# Engineering a minibinder against a histidine kinase domain protein

The target was a Verrucomicrobiota bacterium protein containing a signal transduction histidine kinase dimerisation/phosphoacceptor domain. Its binding site was a mostly helical surface, where nonpolar side chains lay among polar and charged ones.

Target sequence: MMEELKASGSPVWRFVLERAVHEFNNRVGGILSVSEAHLSRRIDNRELRESLHLIRDGAQAASEFVVTIAELLTAEEGEPEMTRLSDLRGNLLPKLRLFLPSRIQISAPPCSGDAVIRVNANQLLFNLLTLLEHELSEEPPPSFLFELVLKVEGPIGWLIYHSTGGNAGAAQAGFCETVFSRMRPSLSGLDIQEKPSELEVAMGFPVVKDRVGSKARKTQDC

Starting binder, 66 residues: SNEMEFAFLLQQALSLLIEIVESDGDEREKAIKKLEEIIRKLKESGNPEAIKNAEALRKILDYLKQ

The predicted pose of the binder on its target:
Amino acid sequence: MMEELKASGSPVWRFVLERAVHEFNNRVGGILSVSEAHLSRRIDNRELRESLHLIRDGAQAASEFVVTIAELLTAEEGEPEMTRLSDLRGNLLPKLRLFLPSRIQISAPPCSGDAVIRVNANQLLFNLLTLLEHELSEEPPPSFLFELVLKVEGPIGWLIYHSTGGNAGAAQAGFCETVFSRMRPSLSGLDIQEKPSELEVAMGFPVVKDRVGSKARKTQDC
Amino acid sequence: SNEMEFAFLLQQALSLLIEIVESDGDEREKAIKKLEEIIRKLKESGNPEAIKNAEALRKILDYLKQ
Repeated sequence: MMEELKASGSPVWRFVLERAVHEFNNRVGGILSVSEAHLSRRIDNRELRESLHLIRDGAQAASEFVVTIAELLTAEEGEPEMTRLSDLRGNLLPKLRLFLPSRIQISAPPCSGDAVIRVNANQLLFNLLTLLEHELSEEPPPSFLFELVLKVEGPIGWLIYHSTGGNAGAAQAGFCETVFSRMRPSLSGLDIQEKPSELEVAMGFPVVKDRVGSKARKTQDC
Repeated sequence: SNEMEFAFLLQQALSLLIEIVESDGDEREKAIKKLEEIIRKLKESGNPEAIKNAEALRKILDYLKQ
């Protein structure tokens, strides 16, 4: 299982690393060249300060890439943690934005309801990036769209990935099941619907109660 | 300055990670040795953020060398 995931994860690591290099070179490479040219002449303190801010911002972005990649590499070693759906959404979206080309829109409505689930968030992020790499693996069509919906239905917290215009029809049979296989023990349900140019993966997590209201309800037996 | 050196070392590290993923044989080994030197420089800099990145790069490199 780990060996199979590592083998199937090679394309996603290339996708992630190429994105990081592109963004870093875009932010920092030009600044370093300009800064090198300025070393041979006097510049005022404001111009120097602005250049140093741009270099720092680029280095910070590169650091965010490197640290997040390292976290993803050890994701399978982590344990599921109690997490609110609203916090999960708030943590996932910036990290997805970090690794996706800017032309790819991320539609993620606010959570419909809120609940606590047990989830390995880094494993979830890795699985989503693996799926997205597959859907974007060639030249993504201009019409590619995807949406993440997080909602509560009774005792189940759902995370639903839905895309249109991706490369879903090229997947080997069982690809999505394989991508999410390590998370399956945390799920009460996994529903995958594949159509030409449309993919839906719905992950159901059992709701866990960890709030004061839940304890108060237990102590106030009716 | 030290901030420019940090940014330069990170740029090189990211480029070397791509080279390691895309190469094999002698080219891959050369890139690995270069990245190990960058990790060492980041760790010895004394800058907390550079040390954090050196540790992250070490984890990534160890994964790639498996």

Binder helix 1 ran across target residues including Leu17, Phe24 and Ala62, while helix 3 covered the target's Val66, Ala70 and Leu73. All structures and effects on binding described here were computed predictions rather than measurements. Each variant was made by substitution in the template, meaning the best binder design up to that point.

## 1. A7W and Q11Y

With A7W and Q11Y, the binder was predicted to bind less avidly. Its Ala7 had rested on target Ala59, while Gln11 had touched target Phe24 and hydrogen-bonded to Asn25. The variant could not be placed reliably. Crowding was plausible, but neither substitution could be blamed individually, and both were discarded.

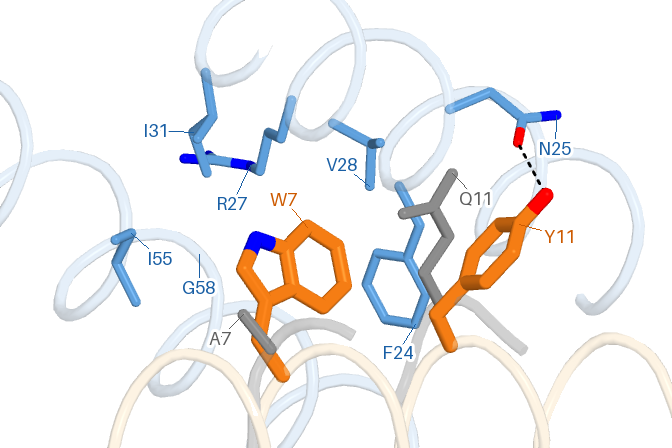
A7W and Q11Y, with old side chains gray, new ones orange, and target residues including Phe24, Asn25 and Ile55 blue. Throughout, dashed lines are the polar contacts of just the one model drawn; the description keeps to bonds found in a majority of the models.

## 2. L10E

The L10E variant performed worse than the template in the predictions. Binder Leu10 had lain against target Phe24 and Ala62, and glutamate left the binding position uncertain. Burying a carboxylate on this nonpolar patch probably cost hydration without supplying a charged partner. Leucine stayed.

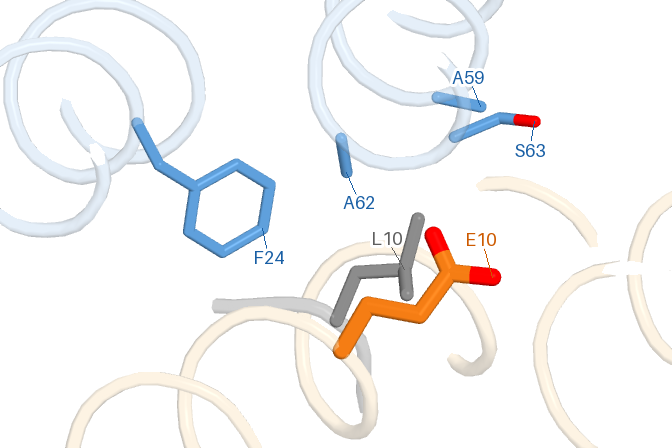
L10E beside target Phe24, Ala59, Ala62 and Ser63.

## 3. I18L

Once I18L was made, the binder was expected to grip more tightly than the template. Both isomers reached from helix 1 to target Leu17, Glu18 and Val21, and binder Leu64 gained a contact with target Ser8. Leucine branches farther from the backbone and generally suits helices better, which may have improved the fit. This variant became the template.

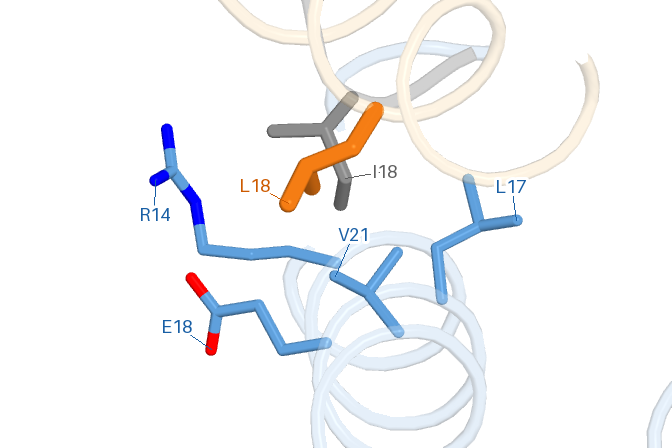
I18L with target Arg14, Leu17, Glu18 and Val21.

## 4. Y63F

With Y63F, the binder was predicted to bind more avidly. On helix 3, Tyr63 had hydrogen-bonded to the backbone of target Lys6 and touched Ser8 and Leu73. Phenylalanine gave up the bond, kept the other contacts and added target Trp13; binder Val21 also met target Arg14. Nonpolar packing apparently outweighed the hydroxyl's contribution. Y63F was carried forward.

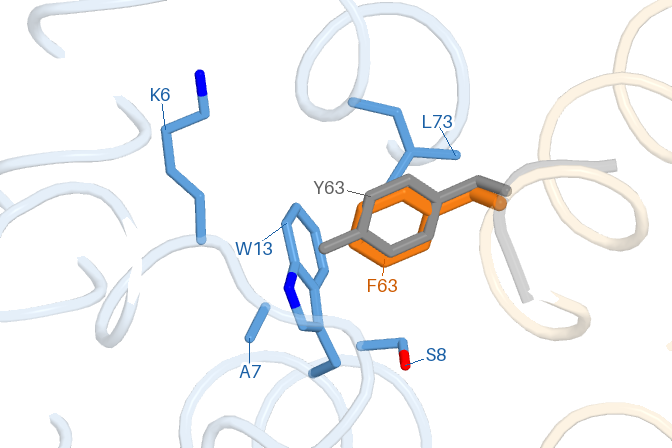
Y63F among target Lys6, Ser8, Trp13 and Leu73.

## 5. E3L

Against the target, the modelled E3L variant fared worse than the template. Glu3, early in binder helix 1, had only grazed target Leu52, Ile55 and Arg56, whereas leucine settled against the last two. Closer packing did not explain the decline, although a loose attraction between glutamate and target Arg56 may have been lost. Glu3 was retained.

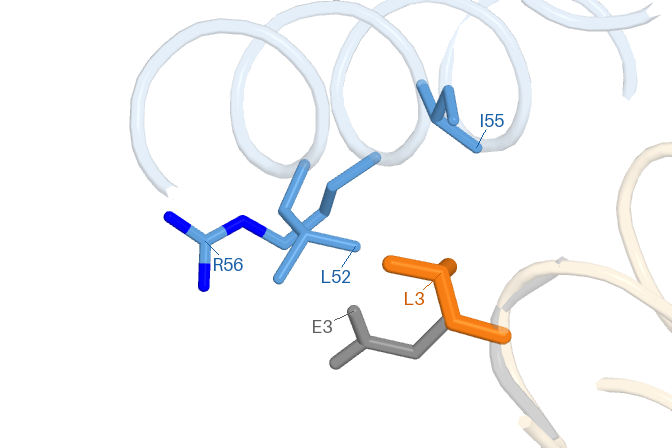
E3L near target Leu52, Ile55 and Arg56.

## 6. E3Q and L64N

After E3Q and L64N, the expected grip was far looser than the template's. Binder Glu3 had skimmed target Leu52, Ile55 and Arg56, and Leu64, on helix 3, had brushed target Ser8. No dependable bound arrangement emerged. The lost charge, the lost hydrophobic side chain or asparagine's poor helix propensity could each have contributed. Neither substitution was kept.

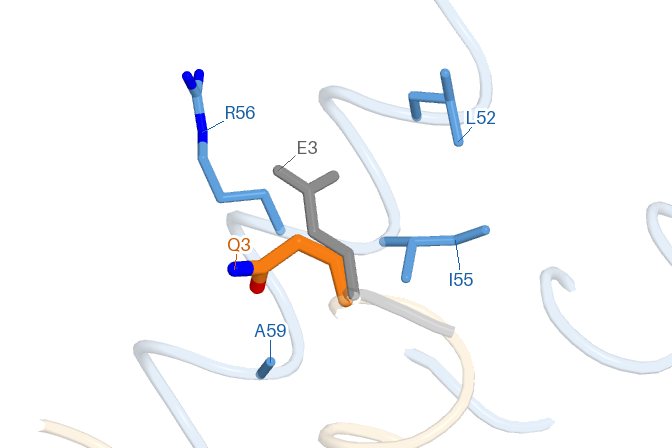
E3Q with target Leu52, Ile55, Arg56 and Ala59.

## 7. L10Y

With L10Y, the binder was predicted to bind far less avidly. In this template, Leu10 sat against target Ala62 and Ser63; with tyrosine, the complex was too uncertain to assign contacts. Together with L10E, this suggested a snug site intolerant of added bulk or polarity. The template was unchanged.

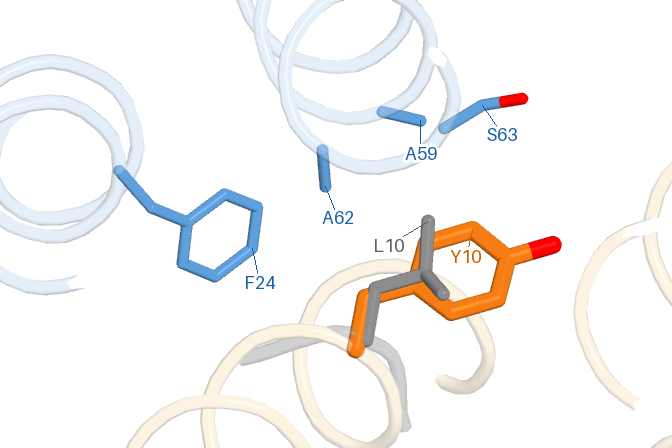
L10Y beside target Phe24, Ala59, Ala62 and Ser63.

## 8. Q11Y

The Q11Y variant performed far worse than the template in the predictions. Binder Gln11 had contacted target Phe24. Tyrosine kept that contact, reached target Val28 and hydrogen-bonded to Asn25, while binder Ala7 met target Ala59. These added contacts did not account for the large setback, and the variant was dropped.

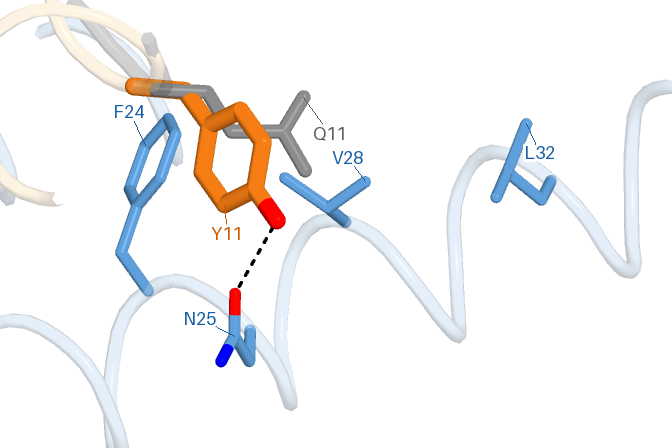
Q11Y with target Phe24, Asn25, Val28 and Leu32.

## 9. A56L

Once A56L was made, the binder was expected to grip about as tightly as the template. Ala56, on helix 3, had touched target Val66 and Val67, and leucine extended to Ala70 as well. However, binder Leu14 and Lys52 lost their respective contacts with target Val66 and Val67. Gains and losses may have cancelled. Alanine remained.

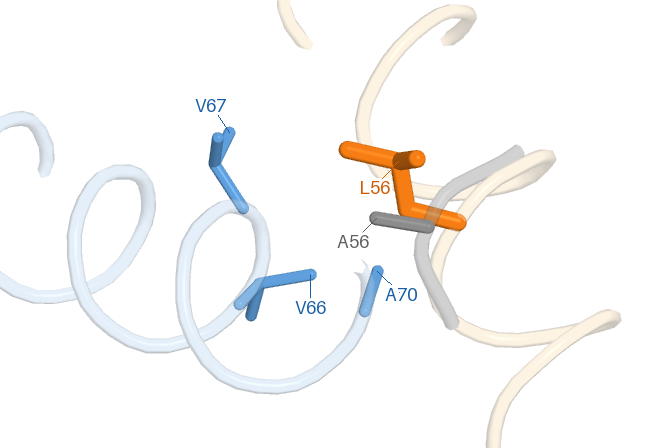
A56L facing target Val66, Val67 and Ala70.

## 10. F63D

With F63D, predicted binding became far weaker. Binder Phe63 had nestled among target Ser8, Trp13 and Leu73, but the aspartate variant found no convincing placement. A short, charged side chain presumably could not replace a ring against those largely hydrophobic neighbours. Phe63 was kept.

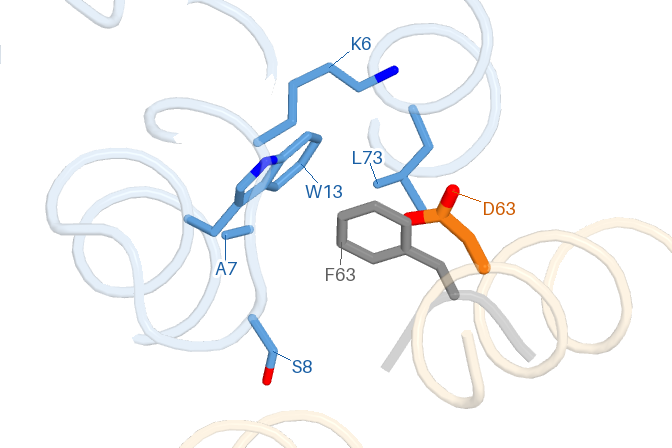
F63D among target Lys6, Ser8, Trp13 and Leu73.

## 11. L64V

The modelled L64V variant performed worse than the template. Like leucine, valine only brushed target Ser8. Binder Ala7 and Gln11 gained contacts with target Ala59 and Val28, respectively, while binder Val21 parted from target Arg14. These shifts offered no clear explanation, though valine's smaller size or lower helix propensity may have mattered. The substitution was discarded.

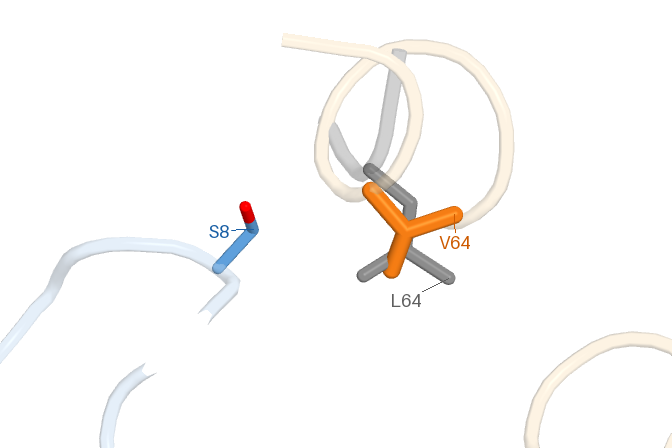
L64V near target Ser8.

## 12. F6I

After F6I, the binder was expected to hold the target more loosely than the template did. Phe6, on helix 1, had covered target Ala59, whereas isoleucine made no consistent contact. The shorter side chain probably could not reach so small a partner. Phenylalanine stayed.

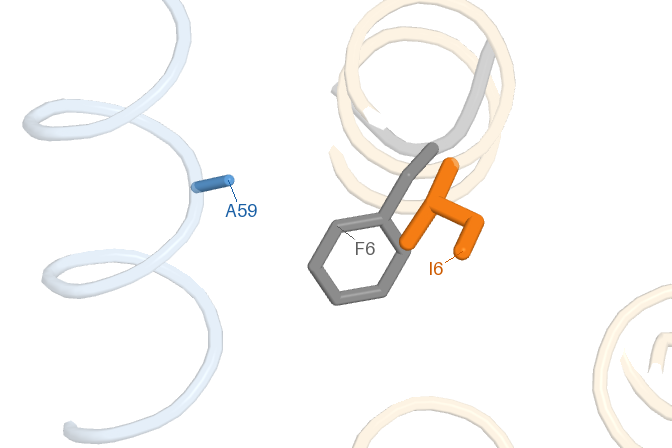
F6I opposite target Ala59.

## 13. Q11Y and L64F

With Q11Y and L64F, the binder was predicted to bind more avidly. Tyr11 preserved glutamine's contact with target Phe24 and added a hydrogen bond to Asn25. Where Leu64 had scarcely reached target Ser8, Phe64 lay against Ser8, Trp13 and Leu17. Binder Ala7 and Leu14 also gained contacts with target Ala59 and Phe65, respectively.

Because Q11Y alone had fared far worse on the same template, the gain pointed to Phe64 and its broader nonpolar packing. L64F was never tried alone, so whether Tyr11 helped in its presence remained unknown. Both entered the template.

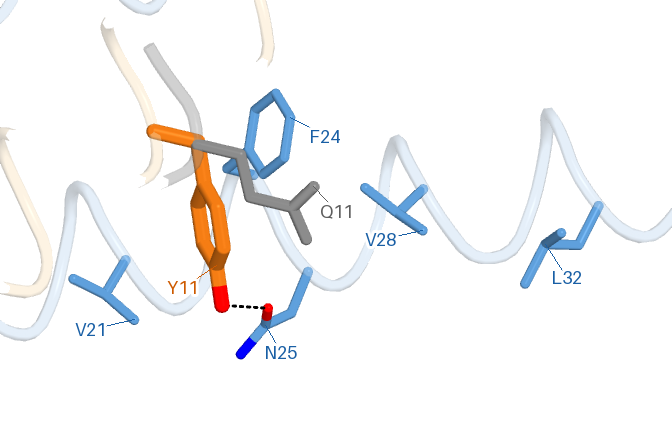
Q11Y with target Val21, Phe24, Asn25, Val28 and Leu32.

## 14. L14F

Against the target, the L14F variant was predicted to perform far worse than the template. Both side chains reached from helix 1 to target Ala20, Ala62, Phe65 and Val66, so the contacts alone gave no reason. A rigid ring may have strained a space that leucine already filled. Leu14 was retained.

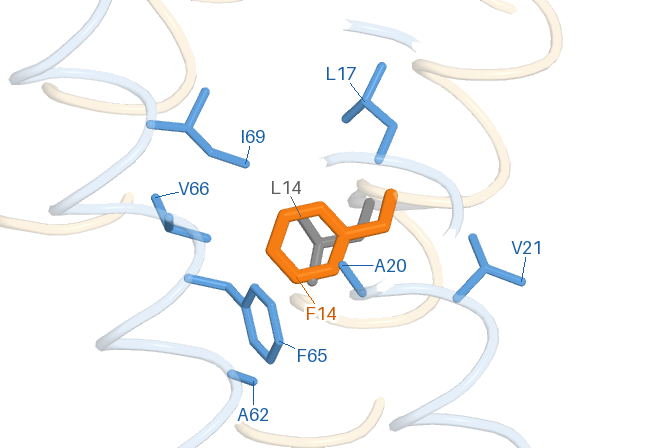
L14F amid target residues including Ala20, Ala62, Phe65 and Val66.

## 15. M4A and E49R

Once M4A and E49R were made, the expected grip was tighter than the template's. On helix 1, Met4 had pressed against target Ile55, which alanine only grazed. On helix 3, Glu49's glancing contact with target Ser63 gave way to equally light arginine contacts with target Ala59 and Gln60. Binder Leu14 lost touch with target Ala62. The contacts did not explain the improvement, and neither substitution could be credited separately. Both were kept.

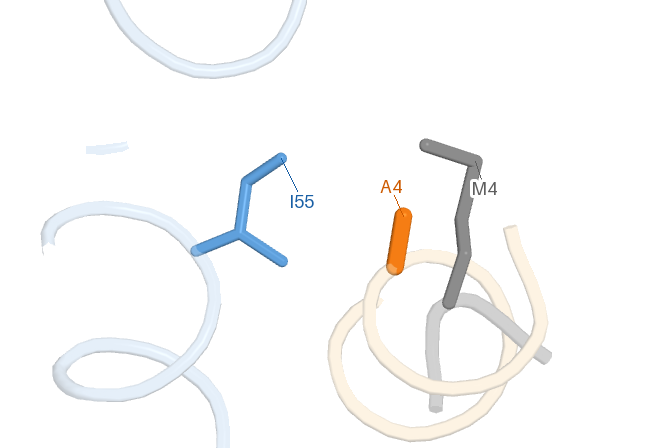
M4A beside target Ile55.

## The resulting design

Variant 15 was the best overall, with far better predicted binding than the starting design and a confidently modelled interface. It carried M4A, Q11Y, I18L, E49R, Y63F and L64F.

Final sequence: SNEAEFAFLLYQALSLLLEIVESDGDEREKAIKKLEEIIRKLKESGNPRAIKNAEALRKILDFFKQ

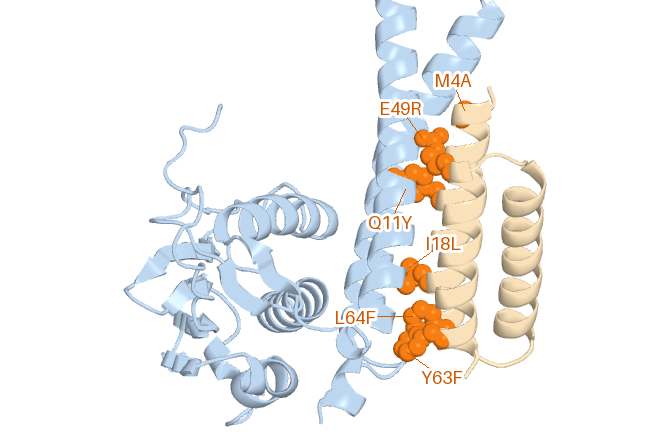
The final complex, with the target pale blue, the binder pale orange and side chains that differ from the start as orange spheres.

## What this target wants from a binder

The predictions favored closely fitted nonpolar side chains on two helices. On binder helix 1, leucine suited position 10 against target Ala62 and Ser63, position 14 against target Ala20, Phe65 and Val66, and position 18 against target Leu17, Glu18 and Val21. Phenylalanine suited position 6, over target Ala59. On helix 3, phenylalanines were favored around target Trp13 at position 63 and, in combination with binder Tyr11, at position 64.

Several untested binder residues also supported the final modelled interface. Phe8 and Ile60 supplied hydrophobic packing, Glu22 formed a salt bridge with target Arg14, and Asn53 hydrogen-bonded to target Ser63.

The predictions disfavored acidic residues at binder positions 10 and 63, aromatic bulk at 10 and 14, beta-branched replacements at 6 and 64, leucine at 3, and tyrosine at 11 without Phe64. Extra bulk at 56 brought no predicted benefit. Overall, they favored matching each side chain's size and shape to its site over simply adding contacts.